Mutating a Helical Minibinder Against a TipAS Domain

The starting design was an 86-residue minibinder with three helices, all of which reached its target, a TipAS antibiotic-recognition domain-containing protein from Corynebacterium. Every structure and binding outcome here is a prediction, with no experimental measurement behind it.

The target sequence: MDAMKKYLGEDMPAYQEEEAEQRWGDTPEWAQSQKKLAHMGEGDFKRLQEEQDALAADLIAARDSGVDPGSEEAEALVERHRASIAQWYEVTPARQLILARMYVDDARFHEAYGGAQDYLLELVTAHAAAEGVDVGNPQWD

The starting design: MPSPTAIALFLWSVRRAVRAFLELRDRRRSDGSDGDGDSDEELIRELRELLRDLRRFVREHPNPAFDLLYRQVLSVVRPFFEEFLA

The binder's first helix ran from the target's W140 and F109 along to its F45 and K46. The second lay beside the target's Y7, L8 and D11. The third stretched from the target's W24 and W30, past F45, to its N-terminus. Mutations always refer to the binder, and each variant was built on the running best and compared with it.

We began with I7V/N63Y. The binder's I7, in the first helix, rested against the target's Y89 and W140, while N63, in the loop before the third helix, only grazed the target's W24. In the prediction, I7V/N63Y appeared to improve binding, and it became the running best. V7 kept both aromatic partners, Y63 met the target's Y89, and the binder's P2 now touched Y89 too and made a backbone hydrogen bond to W140. The smaller valine may have let the binder's N-terminus settle closer, though the tyrosine could equally have contributed.

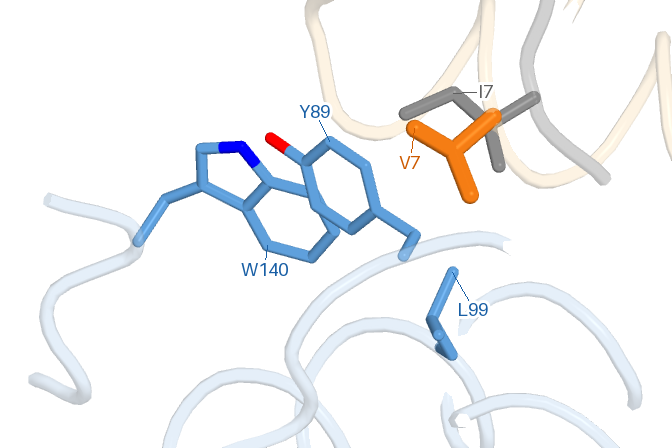
I7V near the target's Y89, L99 and W140, with the old side chain in gray, the new one in orange and target residues in blue. Only one of the repeated predictions is pictured each time, with dashes for its possible hydrogen bonds; some don't hold up in repeat predictions, and the text doesn't count them.

Next came V76E/E82P, both in the third helix. V76 sat against the target's G41, E42 and F45, and E82 lay near the like-charged target D2. Where these mutations were made, predicted affinity fell sharply, and the pair was dropped. The variant could not be placed on the target with any confidence, so there were no new contacts to read. A glutamate would plausibly be unwelcome between an aromatic ring and another glutamate, and proline tends to disrupt helices. Either could have been enough.

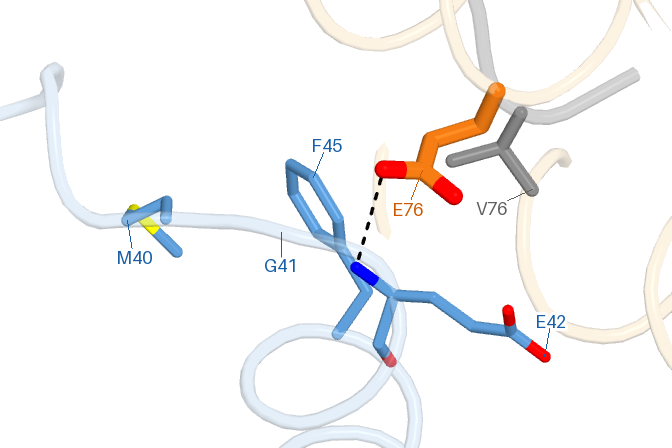
V76E with the target's M40, G41, E42 and F45.

T5E/L22F changed the first helix, where T5 touched the target's M102 and L22 touched its K46 and Q49. The sequence containing T5E/L22F was predicted to bind more tightly, and it took over as the running best. E5 stayed on M102, while F22 spread across the target's E42, F45 and K46. Farther away, the binder's R71 gained a hydrogen bond to the target's Q34. A phenyl ring suits a surface made of another ring and the aliphatic stems of charged residues, which makes F22 an attractive explanation, although it was never tested alone.

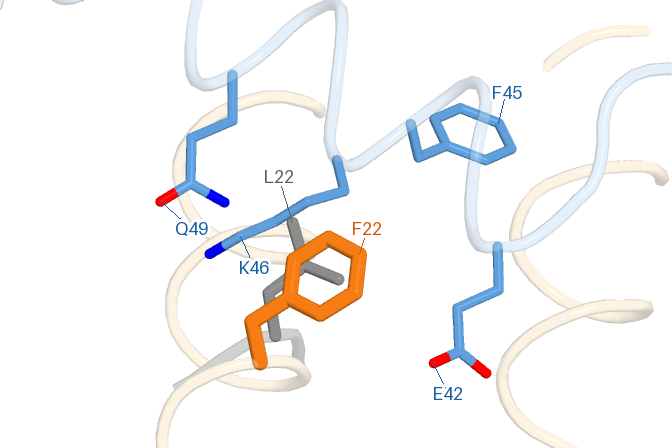
L22F with the target's E42, F45, K46 and Q49.

In E41Q/V73I, the second-helix residue E41 had no lasting contact with the target, and V73, in the third helix, leaned on the target's F45. With this pair, the binder's affinity was expected to hold about steady, so the running best stayed. Q41 remained out of contact and I73 still met F45. There seemed to be room for an extra methyl group, with no clear reward in this combination.

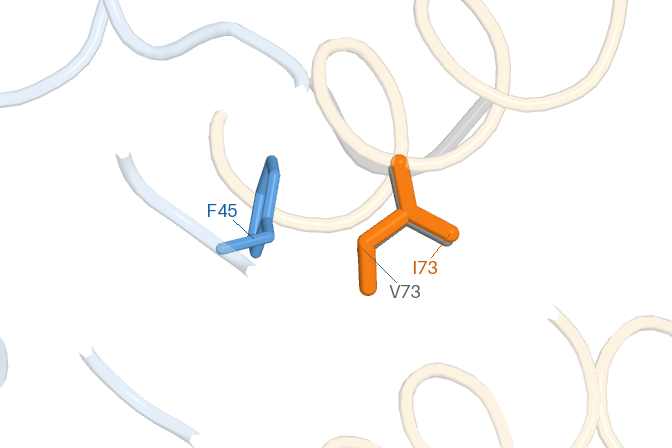
V73I beside the target's F45.

F22W/Y70H swapped aromatics for other aromatics. F22 covered the target's E42, F45 and K46, and Y70, in the third helix, lay against the target's Y15. The pair appeared to impair modelled binding and was not kept. W22 retained E42 and K46 but lost F45, and H70 had no stable partner. Both substitutions gave up a contact between rings, perhaps because the indole fitted awkwardly and the smaller, more polar histidine offered Y15 too little.

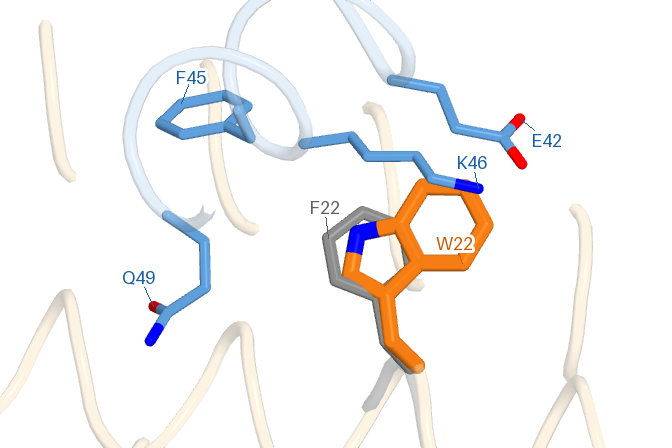
F22W with the target's E42, F45, K46 and Q49.

R71L/Q72A replaced neighboring polar residues in the third helix. R71 touched the target's Y15, formed a salt bridge with its E17 and hydrogen-bonded to its Q34. Q72 lay against the target's L37, A38 and F45 and hydrogen-bonded to the backbone of A38 and M40. Where both were replaced, computed affinity was roughly preserved, and the running best stood. L71 rested on the target's Q16 and E17, and A72 kept only F45. New nonpolar packing may have offset the lost polar bonds, but the contacts do not really explain why so much could go at so little cost.

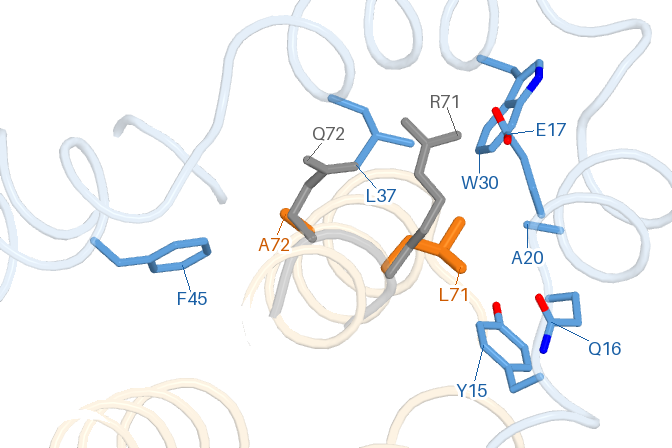
R71L and Q72A with the target's Y15, Q16, E17, L37 and F45.

L68A/V76W shrank one third-helix side chain and enlarged another. L68 touched the target's W30, S33, Q34 and L37, and V76 sat on its G41, E42 and F45. The sequence containing this pair was predicted to bind far more loosely and was discarded. A68 reached only W30, W76 lost G41, and the binder's V73 came away from F45. The tryptophan may have wedged the helix off the surface, though this variant alone could not separate that from the loss of the leucine.

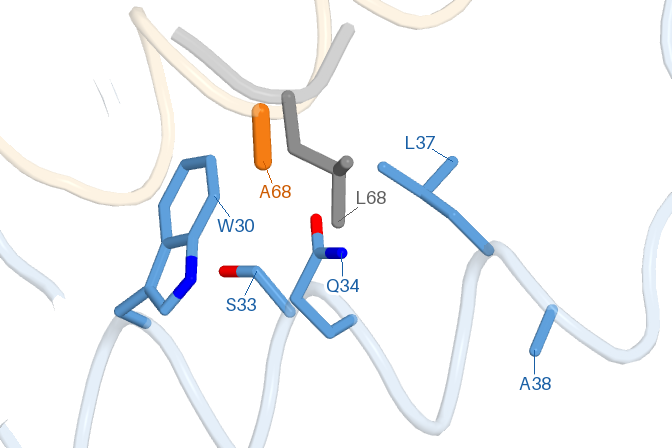
L68A with the target's W30, S33, Q34, L37 and A38.

Then came P4L/Q72I. P4, at the start of the first helix, nestled against the target's I98 and W140, while Q72 held the backbone of the target's A38 and M40. For a binder carrying both mutations, affinity was expected to fall, and neither was retained. L4 added the target's L99, but the binder's P2 and V7 lost their hold on W140. I72 touched the target's L37, M40 and F45 without the hydrogen bonds, and the binder's V73 left F45. Added hydrophobic surface seems to have come at the expense of the neighbors' fit.

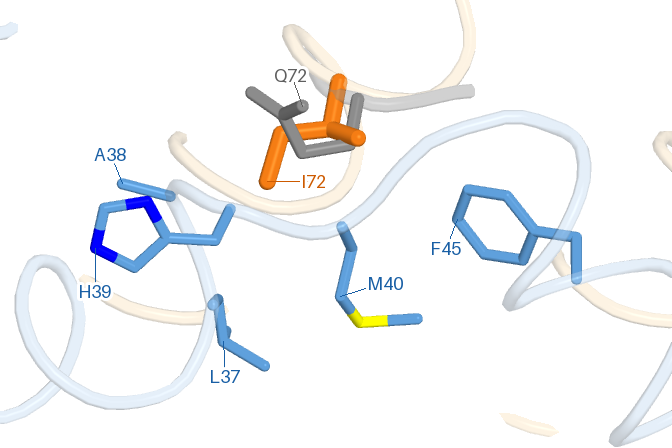
Q72I with the target's L37, A38, H39, M40 and F45.

L68F/E82A returned to the leucine lying across the target's W30, S33, Q34 and L37, together with a glutamate that only brushed the target's A3. This pair appeared to weaken predicted binding, leaving the running best in place. F68 kept S33 and L37 but lost W30 and Q34, while A82 remained marginal. The rigid ring may have been too bulky to sit next to W30, although an effect of the alanine cannot be excluded.

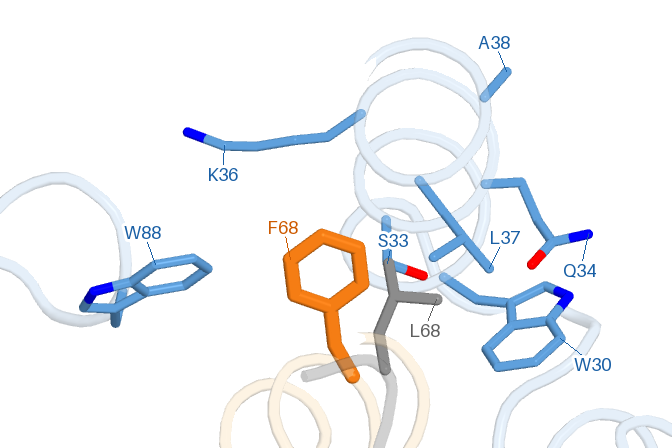
L68F with target residues including W30, S33, Q34 and L37.

L68A/V73I combined mutations we had met separately, at the leucine on the target's W30 and the valine on its F45. Where they were made together, predicted affinity climbed, and this became the running best. A68 touched only W30 and I73 stayed on F45. The binder's L69 now reached the target's L37, and its M1 reached W140, although Y63 left the target's Y89. Perhaps the smaller residue let the third helix reseat while isoleucine filled space by F45. The result also pointed to V76W as the likelier culprit when it was paired with L68A.

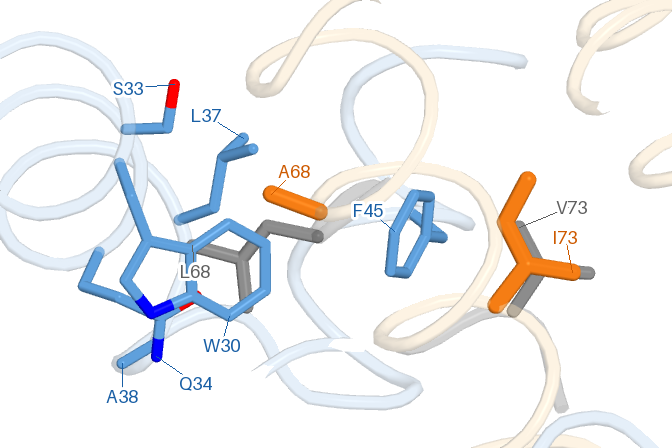
L68A and V73I with the target's W30, S33, Q34, L37 and F45.

D67T/V76W came next. D67, early in the third helix, hydrogen-bonded to the target's Y15 and W24 and formed a salt bridge with its R23, and V76 still lay on the target's G41, E42 and F45. The sequence containing D67T/V76W bound far more loosely in the prediction and was set aside. T67 touched the target's A20 and W30 but made none of those polar bonds, and W76 again lost G41. Removing a well-paired carboxylate probably compounded the trouble of fitting a tryptophan.

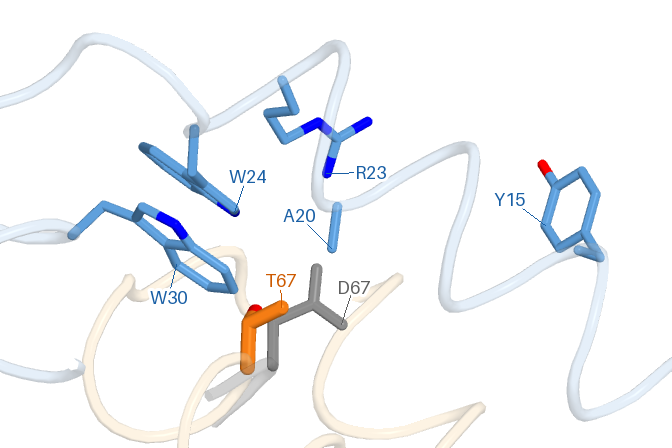
D67T with the target's Y15, A20, R23, W24 and W30.

Y70F/V76W paired the same valine substitution with removal of the hydroxyl from Y70, which lay on the target's Y15. With these mutations, affinity was expected to fall, and the running best was unchanged. F70 kept Y15, and this time W76 kept the target's G41, E42 and F45. However, the binder's Q72 lost the target's A38, including the hydrogen bond, and its V77 lost the target's M4. Every variant with W76 had now fared worse, suggesting that a large residue here displaces its neighbors.

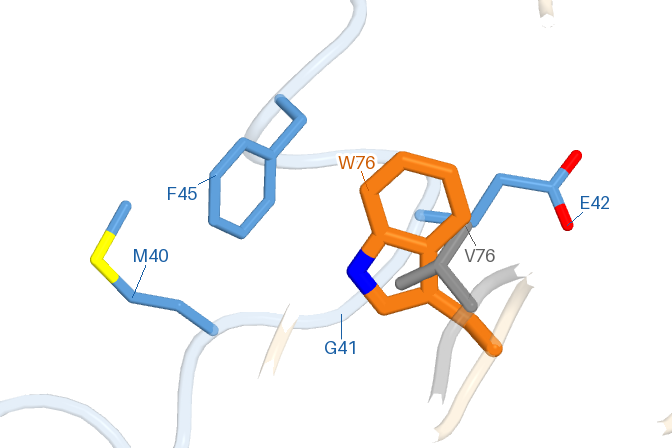
V76W with the target's M40, G41, E42 and F45.

In P4A/R48W, the proline touched the target's I98 and W140, and R48, in the second helix, lay on the target's L8 and hydrogen-bonded to the backbone of its Y7. The pair appeared to impair computed binding and was not carried forward. A4 kept only W140. W48 met the target's Y7, D11 and P13, but gave up L8 and the hydrogen bond. Either the thinner packing at position 4 or the loss of arginine's long-reaching donor could account for this.

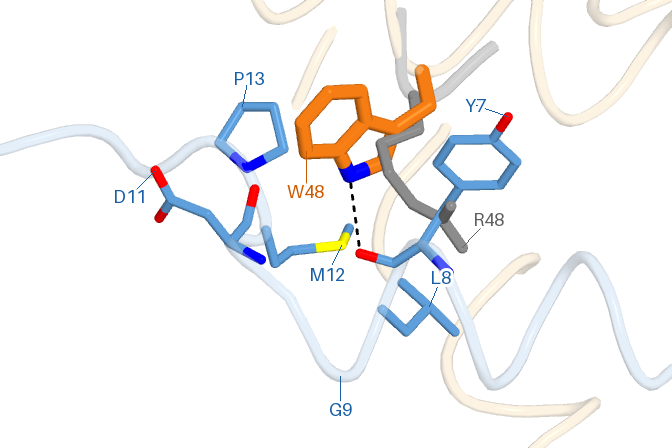
R48W with the target's Y7, L8, D11 and P13.

Q72A/A86S involved the glutamine bonded to the backbone of the target's A38 and M40, and the binder's terminal alanine, which made no regular contact. Where this pair was introduced, modelled affinity slipped, so it was dropped. A72 touched only the target's F45, and S86 found no partner. The lost glutamine contacts seem the likelier cause. Q72A had been tolerated alongside R71L on an earlier design, so its cost probably depended on its surroundings.

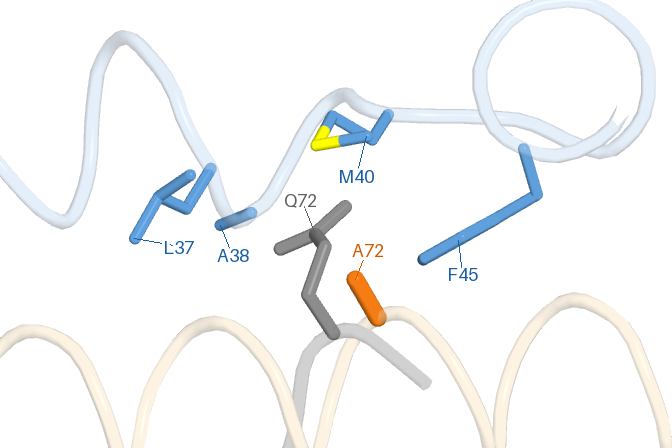
Q72A with the target's L37, A38, M40 and F45.

R25V/R71Q removed two arginines. R25, in the first helix, formed a salt bridge with the target's E42 but lay near its positively charged K46. R71 touched the target's Y15 and paired with its E17. The sequence containing R25V/R71Q was predicted to bind about as tightly as before, and the running best stayed. V25 hardly reached E42, while Q71 touched the target's Y15 and A20 and hydrogen-bonded to the Y15 backbone. That bond, and relief of the repulsion from K46, may have balanced the lost salt bridges.

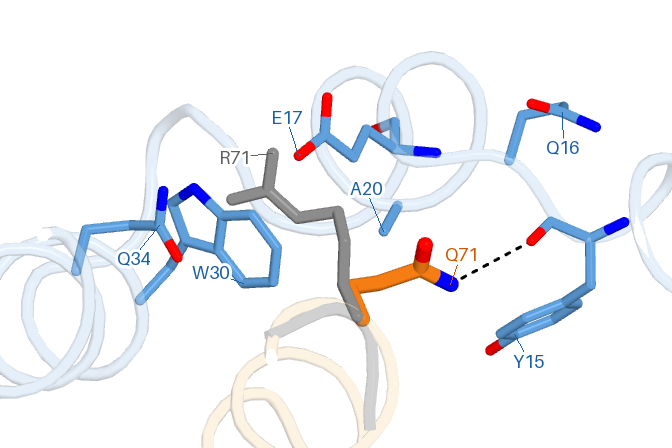
R71Q with the target's Y15, Q16, E17 and A20.

P2W/R71N changed the same arginine, along with the N-terminal loop proline that touched the target's Y89 and made a backbone hydrogen bond to its W140. For a binder carrying this pair, affinity was expected to fall, and it was not adopted. W2 kept both interactions, and N71 shifted to the target's Q16, bonding to its backbone. The binder's M1 lost the target's R95 and W140, and its R52 lost a salt bridge with the target's D11. Since other replacements of R71 had been tolerated, the tryptophan may have unsettled the N-terminus, though the short asparagine could also be responsible.

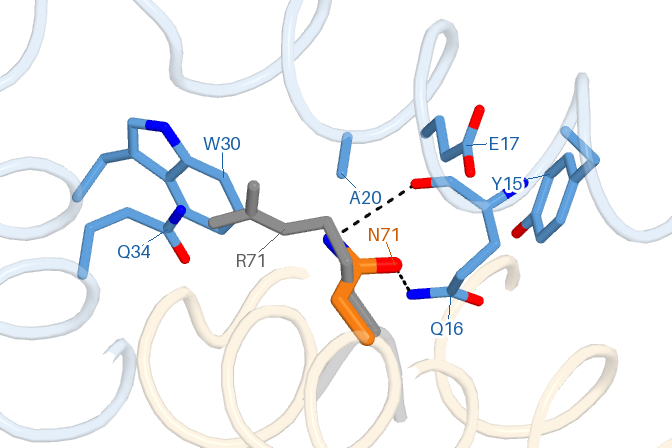
R71N with the target's Y15, Q16, E17 and A20.

The overall best therefore carried T5E/I7V/L22F/N63Y/L68A/V73I. It was predicted to bind far better than the starting design, with a confidently modelled interface.

Its sequence: MPSPEAVALFLWSVRRAVRAFFELRDRRRSDGSDGDGDSDEELIRELRELLRDLRRFVREHPYPAFDALYRQILSVVRPFFEEFLA

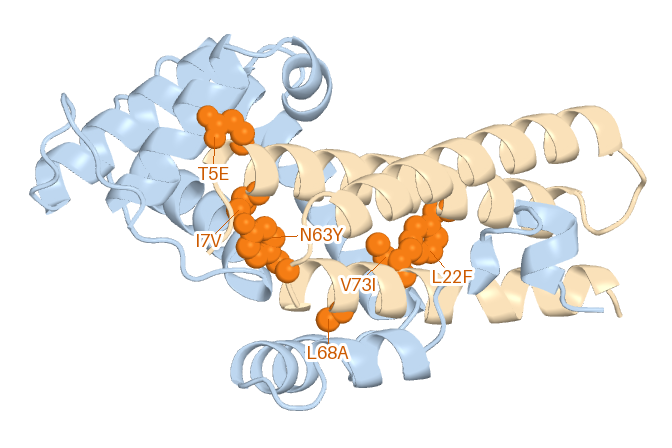
The final complex, with the target in pale blue, the binder in pale orange and the side chains that differ from the start as orange spheres.

So what does this target want? Mutations came in pairs, so single positions remain inferences, but the predictions favor close nonpolar packing around the target's F45: phenylalanine at binder position 22, isoleucine or valine at 73, and a compact valine at 76. They favor alanine over phenylalanine at 68, next to the target's W30, and keeping tyrosine at 70 against its Y15. Near the target's Y89 and W140, they favor prolines at binder positions 2 and 4, with valine at 7.

Among polar residues, the predictions favor those that meet specific partners: the binder's D67 with the target's Y15, R23 and W24, and its Q72 and R48 with the target's backbone. The salt bridges from binder positions 25 and 71 looked more negotiable. The changes to avoid are bulk or negative charge at 76, proline late in the third helix, and tryptophan as a way to enlarge a contact, since every variant that introduced one was predicted to bind more weakly.